# Fitting a nanobody to a Pseudomonas peptidase inhibitor

How can a binder cover a patch where greasy and charged side chains lie together, without stranding polar groups away from water? That is the problem a nanobody faces on this target, a peptidase inhibitor I78 family protein from Pseudomonas. The structures and binding effects here, however plausible, are computed rather than measured.

Target: MTNDILAPARHVIGSRYVESVKPYILELTGLAIAVGPKDITTMDIRTDRVIIQADDEGVIQGLRIS

Starting nanobody: EVQLLESGGGLVQPGGSLRLSCAASGFTVSNHAFSWVRQAPGKGPEWVSGITKRRGRTYYADSVKGRFTISRDNSKNTLYLQMNSLRAEDTAVYYCAKDSPYYYEDDLDAYRGQGTLVTVSS

In silico complex, binder last:
């Protein structure tokens, strides 16, 4: 059994990305930074940042901390 | 056993209102976050609204902000989506989706009920 810090927000996967989902994801996960699928981000590795991954149609395919 | 059952859909005219219900069983709704997600005919699913556990902070997609209200009634263990000023583009099957402490990478439908159809037409 794993406690996944992103699990509370994974129910948004499969839905089309909109910017207004970012504060929801942050509240659910307790993380500080949300990066959308087309946002510019730094190349560092962070433990407090969720990366929102989407396909070419803008549908959220995954969430990861990086 | 965890179950979510959406209801309250139907046919309404533009400008009308509906309240959708999501009855939960097998768990306490205040301990979980929920979203409403809708899927219009021929389109991919769209996140509409979310409510956090405990405090119940609410979040909305820009397309529905000011018209839709997500809420919950802990005494009835039920979530609601109050939809006002309905438009033809709101026509969709509406699903409620529950958070989970575990990742279900192969079956996203395990996070939502069967859906309830809303048709907005003259």
């Amino acid at each position: 059994m794993t406690n996944d810090i992103l699990a509370p927000a994974r129910h948004v996967i499969g839905s089309r990305y909109v910017e207004s989902v970012k504060p929801y994801i942050l509240e659910l996960t307790g993380l500080a930074i949300a990066v959308g699928p087309k946002d510019i981000t730094t190349m560092d590795i962070r433990t407090d940042r969720v990366i929102i991954q989407a396909d070419d149609e803008g549908v959220i395919q995954g969430l990861r901390i990086s | 056993e965890v179950q979510l059952l959406e209801s309250g859909g139907g046919l309404v005219q533009p400008g009308g209102s509906l309240r959708l219900s999501c009855a939960a069983s097998g768990f306490t709704v205040s301990n979980h976050a929920f979203s409403w997600v809708r899927q219009a005919p021929g389109k991919g699913p769209e996140w509409v609204s979310g409510i956090t556990k405990r405090r119940g902070r609410t979040y909305y997609a820009d397309s529905v902000k000011g018209r839709f209200t997500i809420s919950r009634d802990n005494s009835k263990n039920t979530l609601y989506l109050q939809m006002n000023s309905l438009r033809a583009e709101d026509t969709a099957v509406y699903y409620c989706a529950k958070d989970s402490p575990y990742y279900y990478e192969d079956d996203l439908d395990a996070y939502r009920g069967q859906g309830t159809l809303v048709t907005v037409s003259s």

Each step mutates the incumbent, the best design so far. Numbering runs sequentially along each chain, and residues are the binder's unless assigned to the target.

## Step 1

In CDR3, Pro101 grazes target Thr2 and Ala7, and Tyr111 rests on target His11. What is the predicted outcome of aspartate in place of Pro101 and phenylalanine in place of Tyr111?

Result: No meaningful shift, so the incumbent stays. Neither new residue keeps a steady contact, suggesting that Tyr111's packing is dispensable.

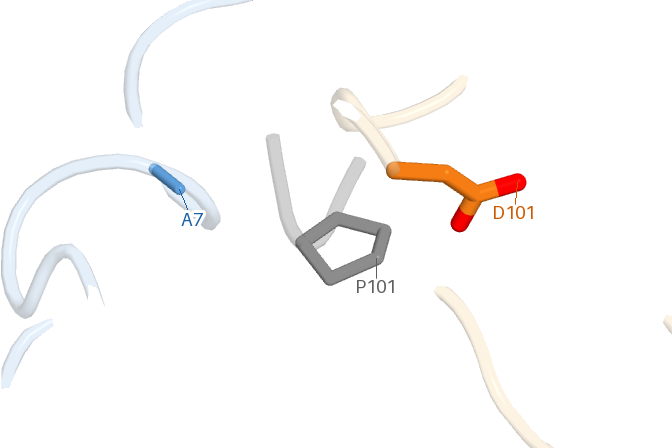
Aspartate in place of Pro101 near target Ala7, with the old side chain gray, the new orange and the target blue. Throughout, dashed lines are the polar contacts of just the one model drawn; some don't hold up in repeat predictions, and the text doesn't count them.

## Step 2

Tyr59 in CDR2 lies against target Pro23, Tyr24 and Glu27, while Lys98 in CDR3 brushes target His11. Is predicted binding impaired by arginine in place of Tyr59 and asparagine in place of Lys98?

Result: Yes, and both are dropped. No reliable pose emerges, so lost aromatic packing is only a possible cause.

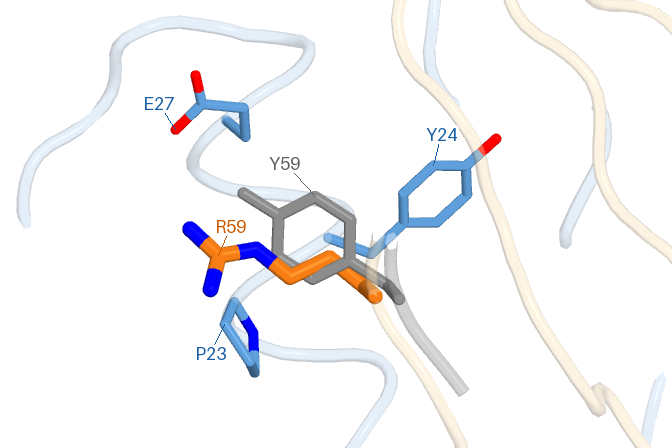
Arginine in place of Tyr59, with target Pro23, Tyr24 and Glu27.

## Step 3

In CDR3, Asp99 touches target Pro8, and Leu108 touches target Gly14. Which is predicted to bind more strongly, the incumbent or a variant with glutamate in place of Asp99 and proline in place of Leu108?

Result: Neither, so the incumbent stays. The longer Glu99 reaches target Pro8 and His11, perhaps offsetting contacts lost at binder positions 108 and 111.

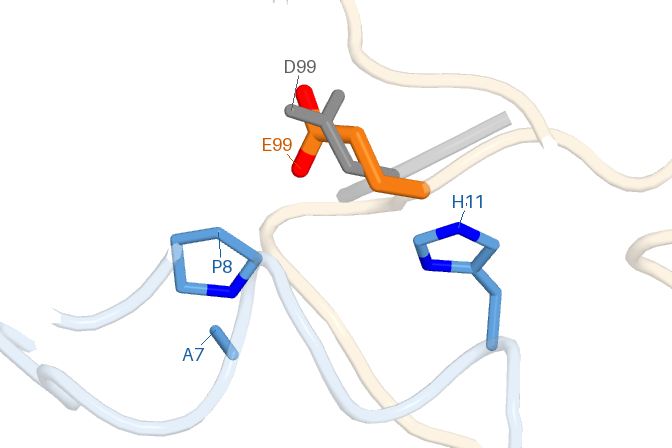
Glutamate in place of Asp99, with target Ala7, Pro8 and His11.

## Step 4

Tyr59 covers the target helix around Tyr24, and Tyr103 in CDR3 meets target Arg10 and Ile13. Good or bad for predicted binding: leucine in place of Tyr59 and lysine in place of Tyr103?

Result: Very bad, and neither is kept. The binder cannot be placed confidently; losing either ring could be responsible.

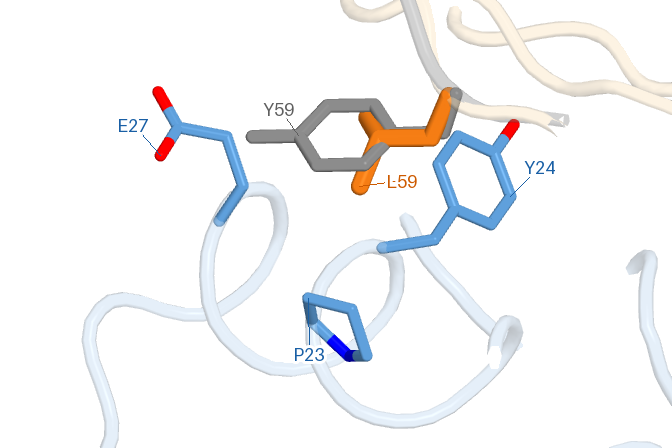
Leucine in place of Tyr59, with target Pro23, Tyr24 and Glu27.

## Step 5

Asn31 in CDR1 and Arg55 in CDR2 have no steady target contact. True or false: aspartate in place of Asn31 and glycine in place of Arg55 favor predicted binding.

Result: False; it is essentially unaffected, and the incumbent stays. The replacements also lack steady contacts, which may explain why the charge change matters little.

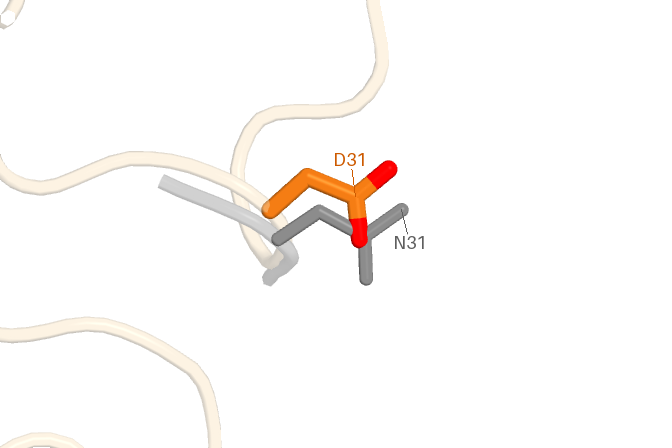
Aspartate in place of Asn31, with no target residue close enough to draw.

## Step 6

In CDR3, Glu105 has no lasting target partner, while Leu108 meets target Gly14. With proline in place of each, is the binder expected to hold on differently?

Result: Not really, so neither is adopted. Pro108 skims target Ile13 and Gly14. Asp99 gains packing against target His11, and Tyr103 hydrogen-bonds to the backbone of target Gln61, without evident benefit.

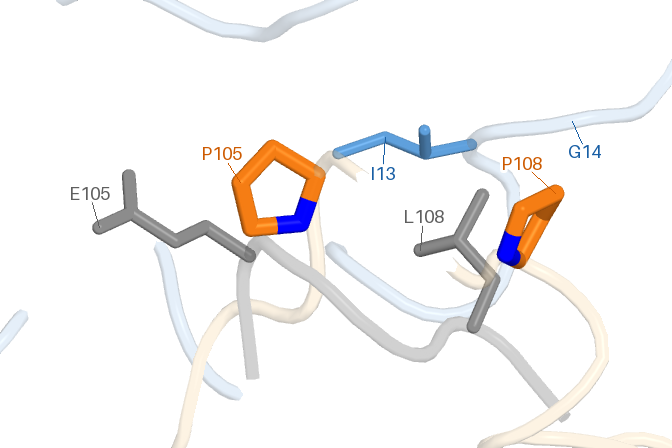
Prolines in place of Leu108 and Glu105, with target Ile13 and Gly14.

## Step 7

Ser30 in CDR1 makes no steady contact, and Ala97 in CDR3 sits against target His11. What is the computed outcome of arginine in place of Ser30 and glutamine in place of Ala97?

Result: An improvement, and both carry forward. Gln97 hydrogen-bonds to the backbone of target His11, while Ser35 loses its bonds to target His11 and Tyr24. Arg30 finds no partner, making the glutamine's amide the likelier cause, though the two are not tested separately.

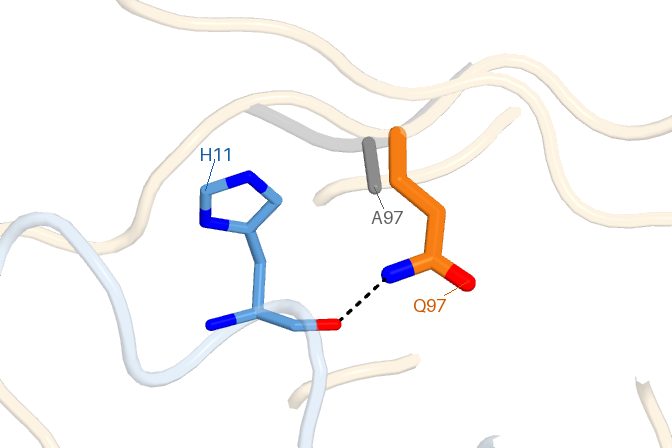
Glutamine in place of Ala97, with target His11.

## Step 8

Tyr59 spans target Pro23, Tyr24 and Glu27, and Leu108 now grazes target Ile13. Is modelled binding impaired by asparagine in place of Tyr59 and tryptophan in place of Leu108?

Result: Yes, severely, and both are discarded. Without a dependable pose, lost packing at 59 cannot be distinguished from crowding at 108.

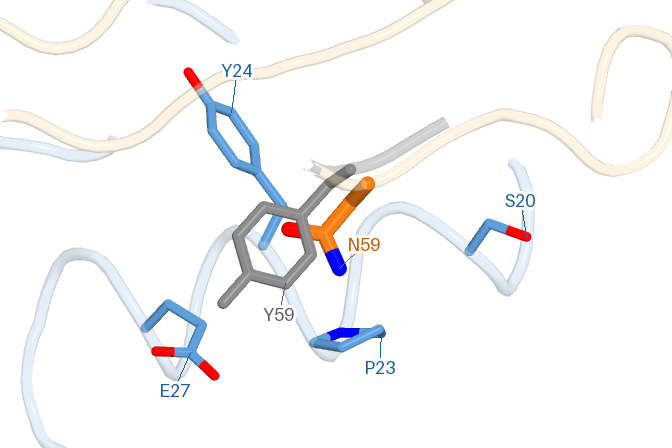
Asparagine in place of Tyr59, with target Ser20, Pro23, Tyr24 and Glu27.

## Step 9

Thr52 in CDR2 contacts target Glu27 and Leu28, while Pro101 brushes target Ala7. Rank glutamine in place of Thr52 and tyrosine in place of Pro101 against the incumbent: which binds more strongly?

Result: The variant is predicted to, and becomes the incumbent. Gln52 keeps the packing and hydrogen-bonds to the side chain and backbone of target Glu27, while Tyr101 lies against target Ala7 and Pro8. Tyr59 also bonds to target Glu27, as Arg57 loses its salt bridge there. The amide's reach and the added ring may both help.

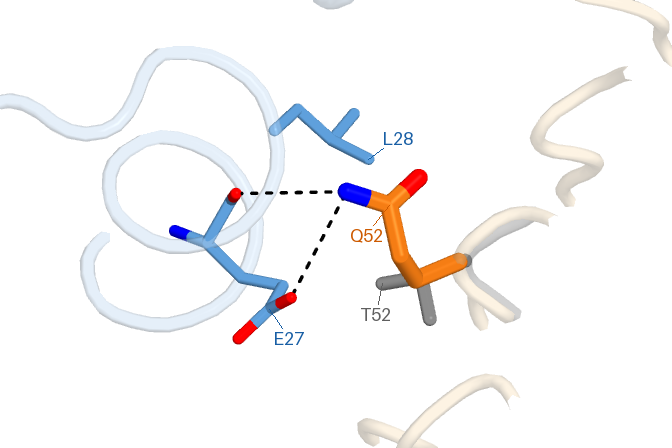
Glutamine in place of Thr52, with target Glu27 and Leu28.

## Step 10

In CDR2, Ile51 just reaches target Tyr24, and Arg57 skims target Glu27. Good or bad for computed binding: threonine in place of Ile51 and methionine in place of Arg57?

Result: Very bad, so the incumbent stands. No trustworthy pose remains, and such light contacts hardly explain the drop. Ile51 may support the loop, or Arg57's charge may matter.

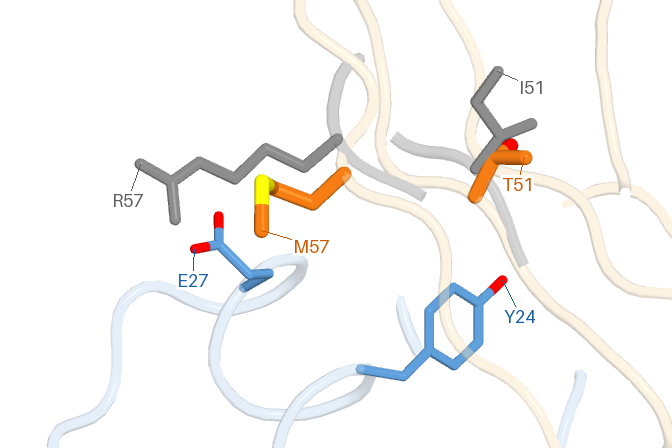
Threonine in place of Ile51 and methionine in place of Arg57, with target Tyr24 and Glu27.

## Step 11

Tyr59 lies along the helix, bonded to target Glu27, and Lys98 grazes target His11. True or false: methionine in place of Tyr59 and histidine in place of Lys98 favor predicted binding.

Result: False; they strongly disfavor it and are dropped. The pose is uncertain, but methionine plausibly replaces neither tyrosine's flat ring nor its hydroxyl.

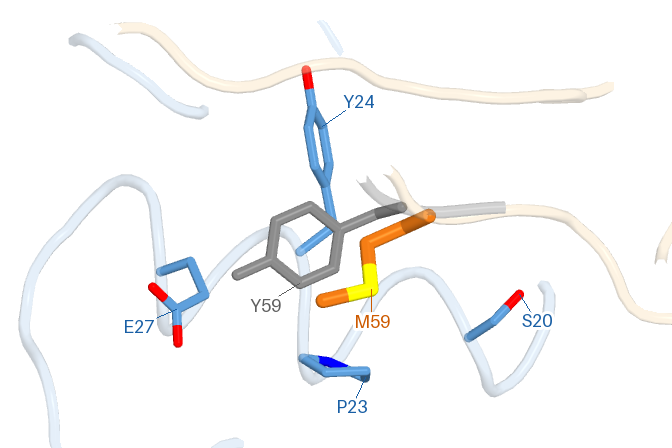
Methionine in place of Tyr59, with target Ser20, Pro23, Tyr24 and Glu27.

## Step 12

Neither Leu108 nor Asp109 in CDR3 now touches the target steadily. With proline in place of Leu108 and phenylalanine in place of Asp109, does the binder hold on differently?

Result: Yes, it is predicted to hold better, and both carry forward. Pro108 makes no steady contact and Phe109 only brushes target Gly14, so contacts do not explain the gain. A change in loop shape might.

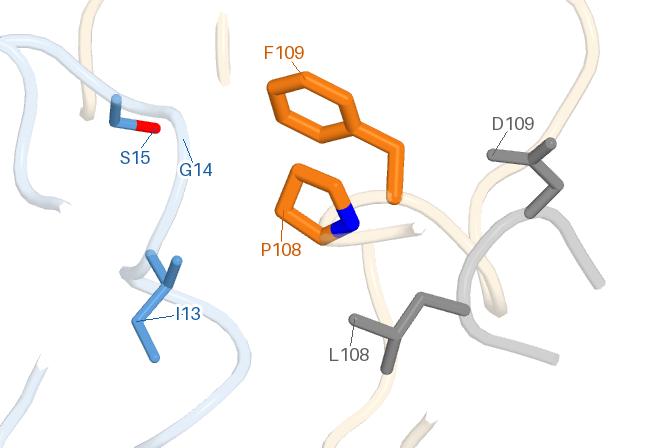
Proline in place of Leu108 and phenylalanine in place of Asp109, the old binder overlaid on the new pose, with target Ile13, Gly14 and Ser15.

## Step 13

Gln97 rests on target His11 and bonds to its backbone; Asp99 skims target Pro8 and His11. What is the predicted outcome of histidine in place of Gln97 and glycine in place of Asp99?

Result: A reduction, so neither is kept. Gly99 retains the light contacts, but His97 loses the hydrogen bond. That loss, or glycine's flexibility, may be responsible.

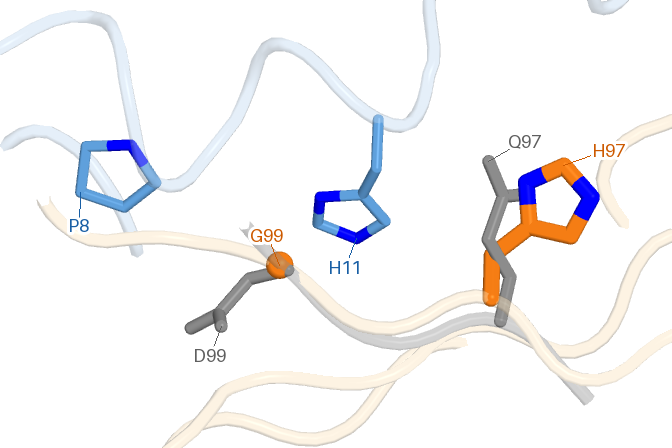
Glycine in place of Asp99 and histidine in place of Gln97, with target Pro8 and His11.

## Step 14

Ala33 in CDR1 lightly touches target Tyr24 and Leu28, and Ile51 grazes the same tyrosine. Is predicted binding impaired by threonine in place of Ala33 and tryptophan in place of Ile51?

Result: Yes, greatly, and the incumbent stays. No credible pose emerges; the larger side chains may not fit.

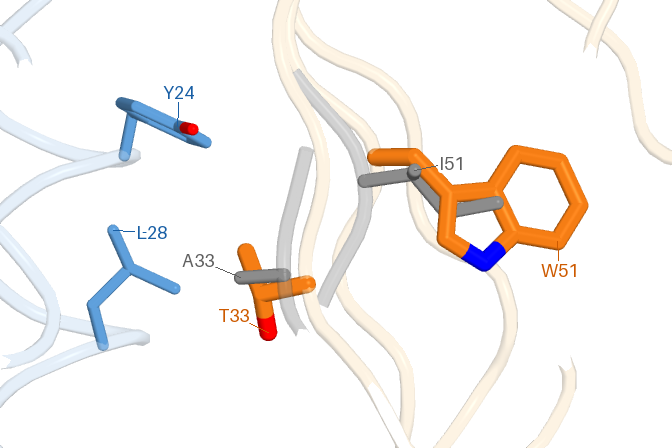
Threonine in place of Ala33 and tryptophan in place of Ile51, with target Tyr24 and Leu28.

## Step 15

Gln97 bonds to target His11, while Pro108 has no steady partner. Rank alanine in place of both against the incumbent: which is expected to bind more strongly?

Result: The incumbent, by far, and it stays. The pose shifts, Ala97 scarcely reaches target His11, and Ser35 loses its packing against target Tyr24. The missing amide or a looser loop could be the cause.

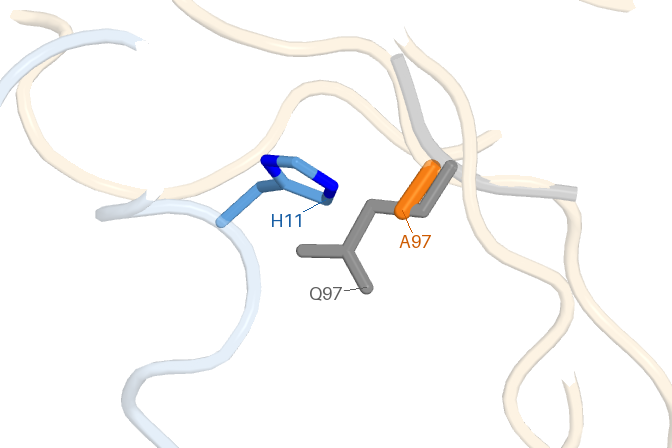
Alanine in place of Gln97, with target His11.

## Step 16

Gln52 hydrogen-bonds to target Glu27, with which Arg57 again forms a salt bridge. Good or bad for modelled binding: tyrosine in place of Gln52 and histidine in place of Arg57?

Result: Very bad, and both are dropped. Tyr52 lies against target Glu27 and Leu28, and His57 hydrogen-bonds to that glutamate. These contacts seem poor substitutes for the amide's bonds and the charge pairing.

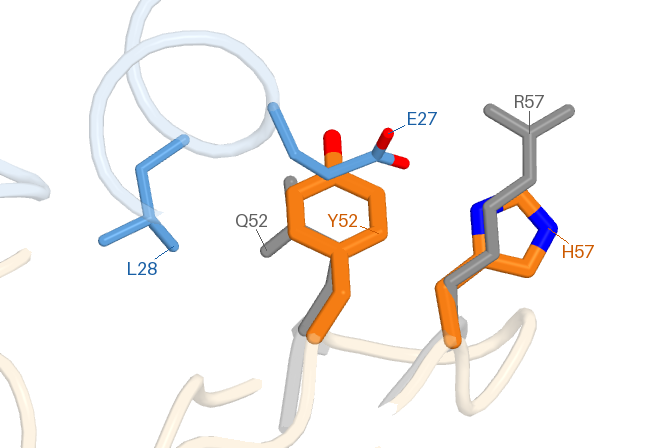
Tyrosine in place of Gln52 and histidine in place of Arg57, with target Glu27 and Leu28.

## Step 17

Gln97 bonds to target His11, and Tyr101 now only brushes target Ala7 and Pro8. True or false: alanine in place of Gln97 and proline in place of Tyr101 favor computed binding.

Result: False; these reversions disfavor it and are not kept. Ala97 still rests on target His11, and Pro101 grazes target Ala7. Ser35 regains its original hydrogen bonds, apparently without making up for the lost amide and ring.

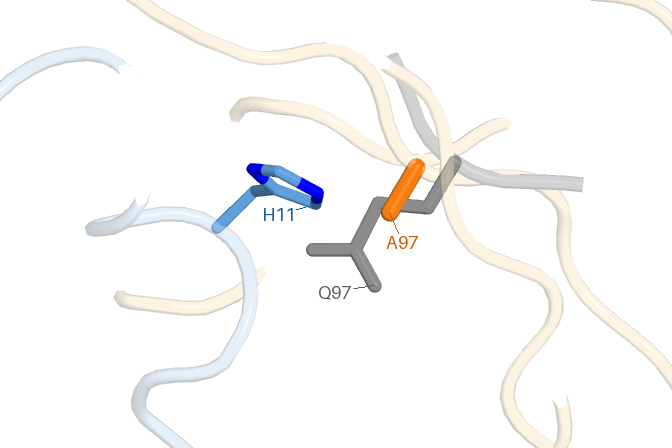
Alanine in place of Gln97, beside target His11.

## Step 18

Gln52 and Gln97 bond to the target's backbone at Glu27 and His11, respectively. With threonine in place of Gln52 and alanine in place of Gln97, does the predicted hold change?

Result: Yes, it weakens greatly, and the incumbent stays. Thr52 merely rests on target Glu27, which also loses its bond from Tyr59, and Ala97 skims target His11. The shorter side chains probably cannot bridge the same gaps.

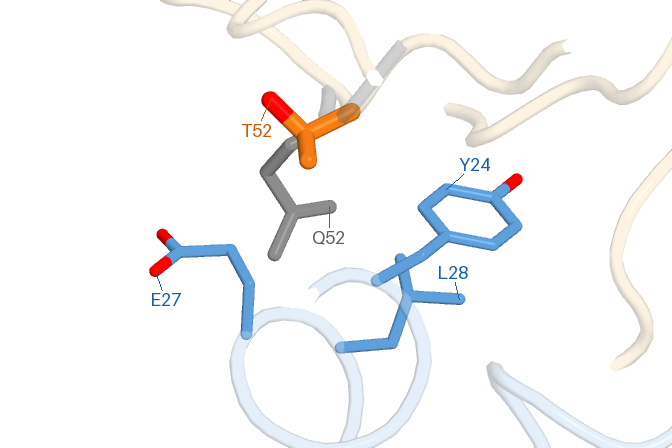
Threonine in place of Gln52, with target Tyr24, Glu27 and Leu28.

## What does this target want from a binder?

The best design comes from step 12 and carries Arg30, Gln52, Gln97, Tyr101, Pro108 and Phe109. It is predicted to bind far better than the start, with moderate confidence in its interface.

Final nanobody: EVQLLESGGGLVQPGGSLRLSCAASGFTVRNHAFSWVRQAPGKGPEWVSGIQKRRGRTYYADSVKGRFTISRDNSKNTLYLQMNSLRAEDTAVYYCQKDSYYYYEDDPFAYRGQGTLVTVSS

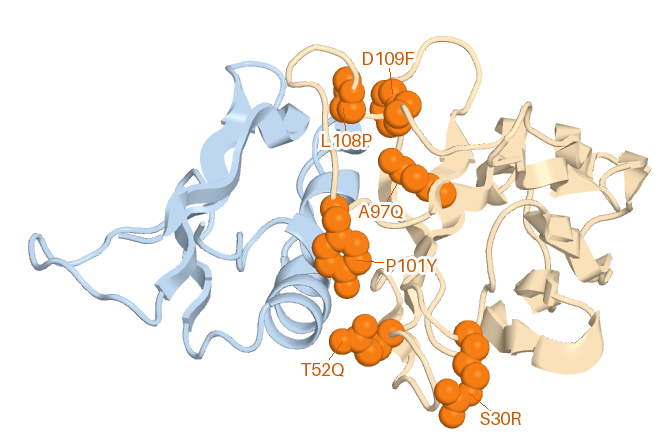
The final complex, with the target pale blue, the binder pale orange and side chains that differ from the start as orange spheres.

The predictions favor aromatic packing bordered by long polar side chains. Framework Trp47 covers target Val18, Ser20, Val21 and Tyr24, Tyr59 lies along the same helix, and Tyr103 meets target Arg10. Gln52, Arg57 and Tyr59 offer target Glu27 an amide, a positive charge and a hydroxyl, while Gln97 reaches the backbone of target His11. Phe34, Pro45 and Asp62 add hydrogen bonds through their own backbones.

They disfavor variants that replace Tyr59, Arg57 or either of those glutamines, or that disturb Ala33 and Ile51. Because the mutations come in pairs, each single-position preference remains an inference.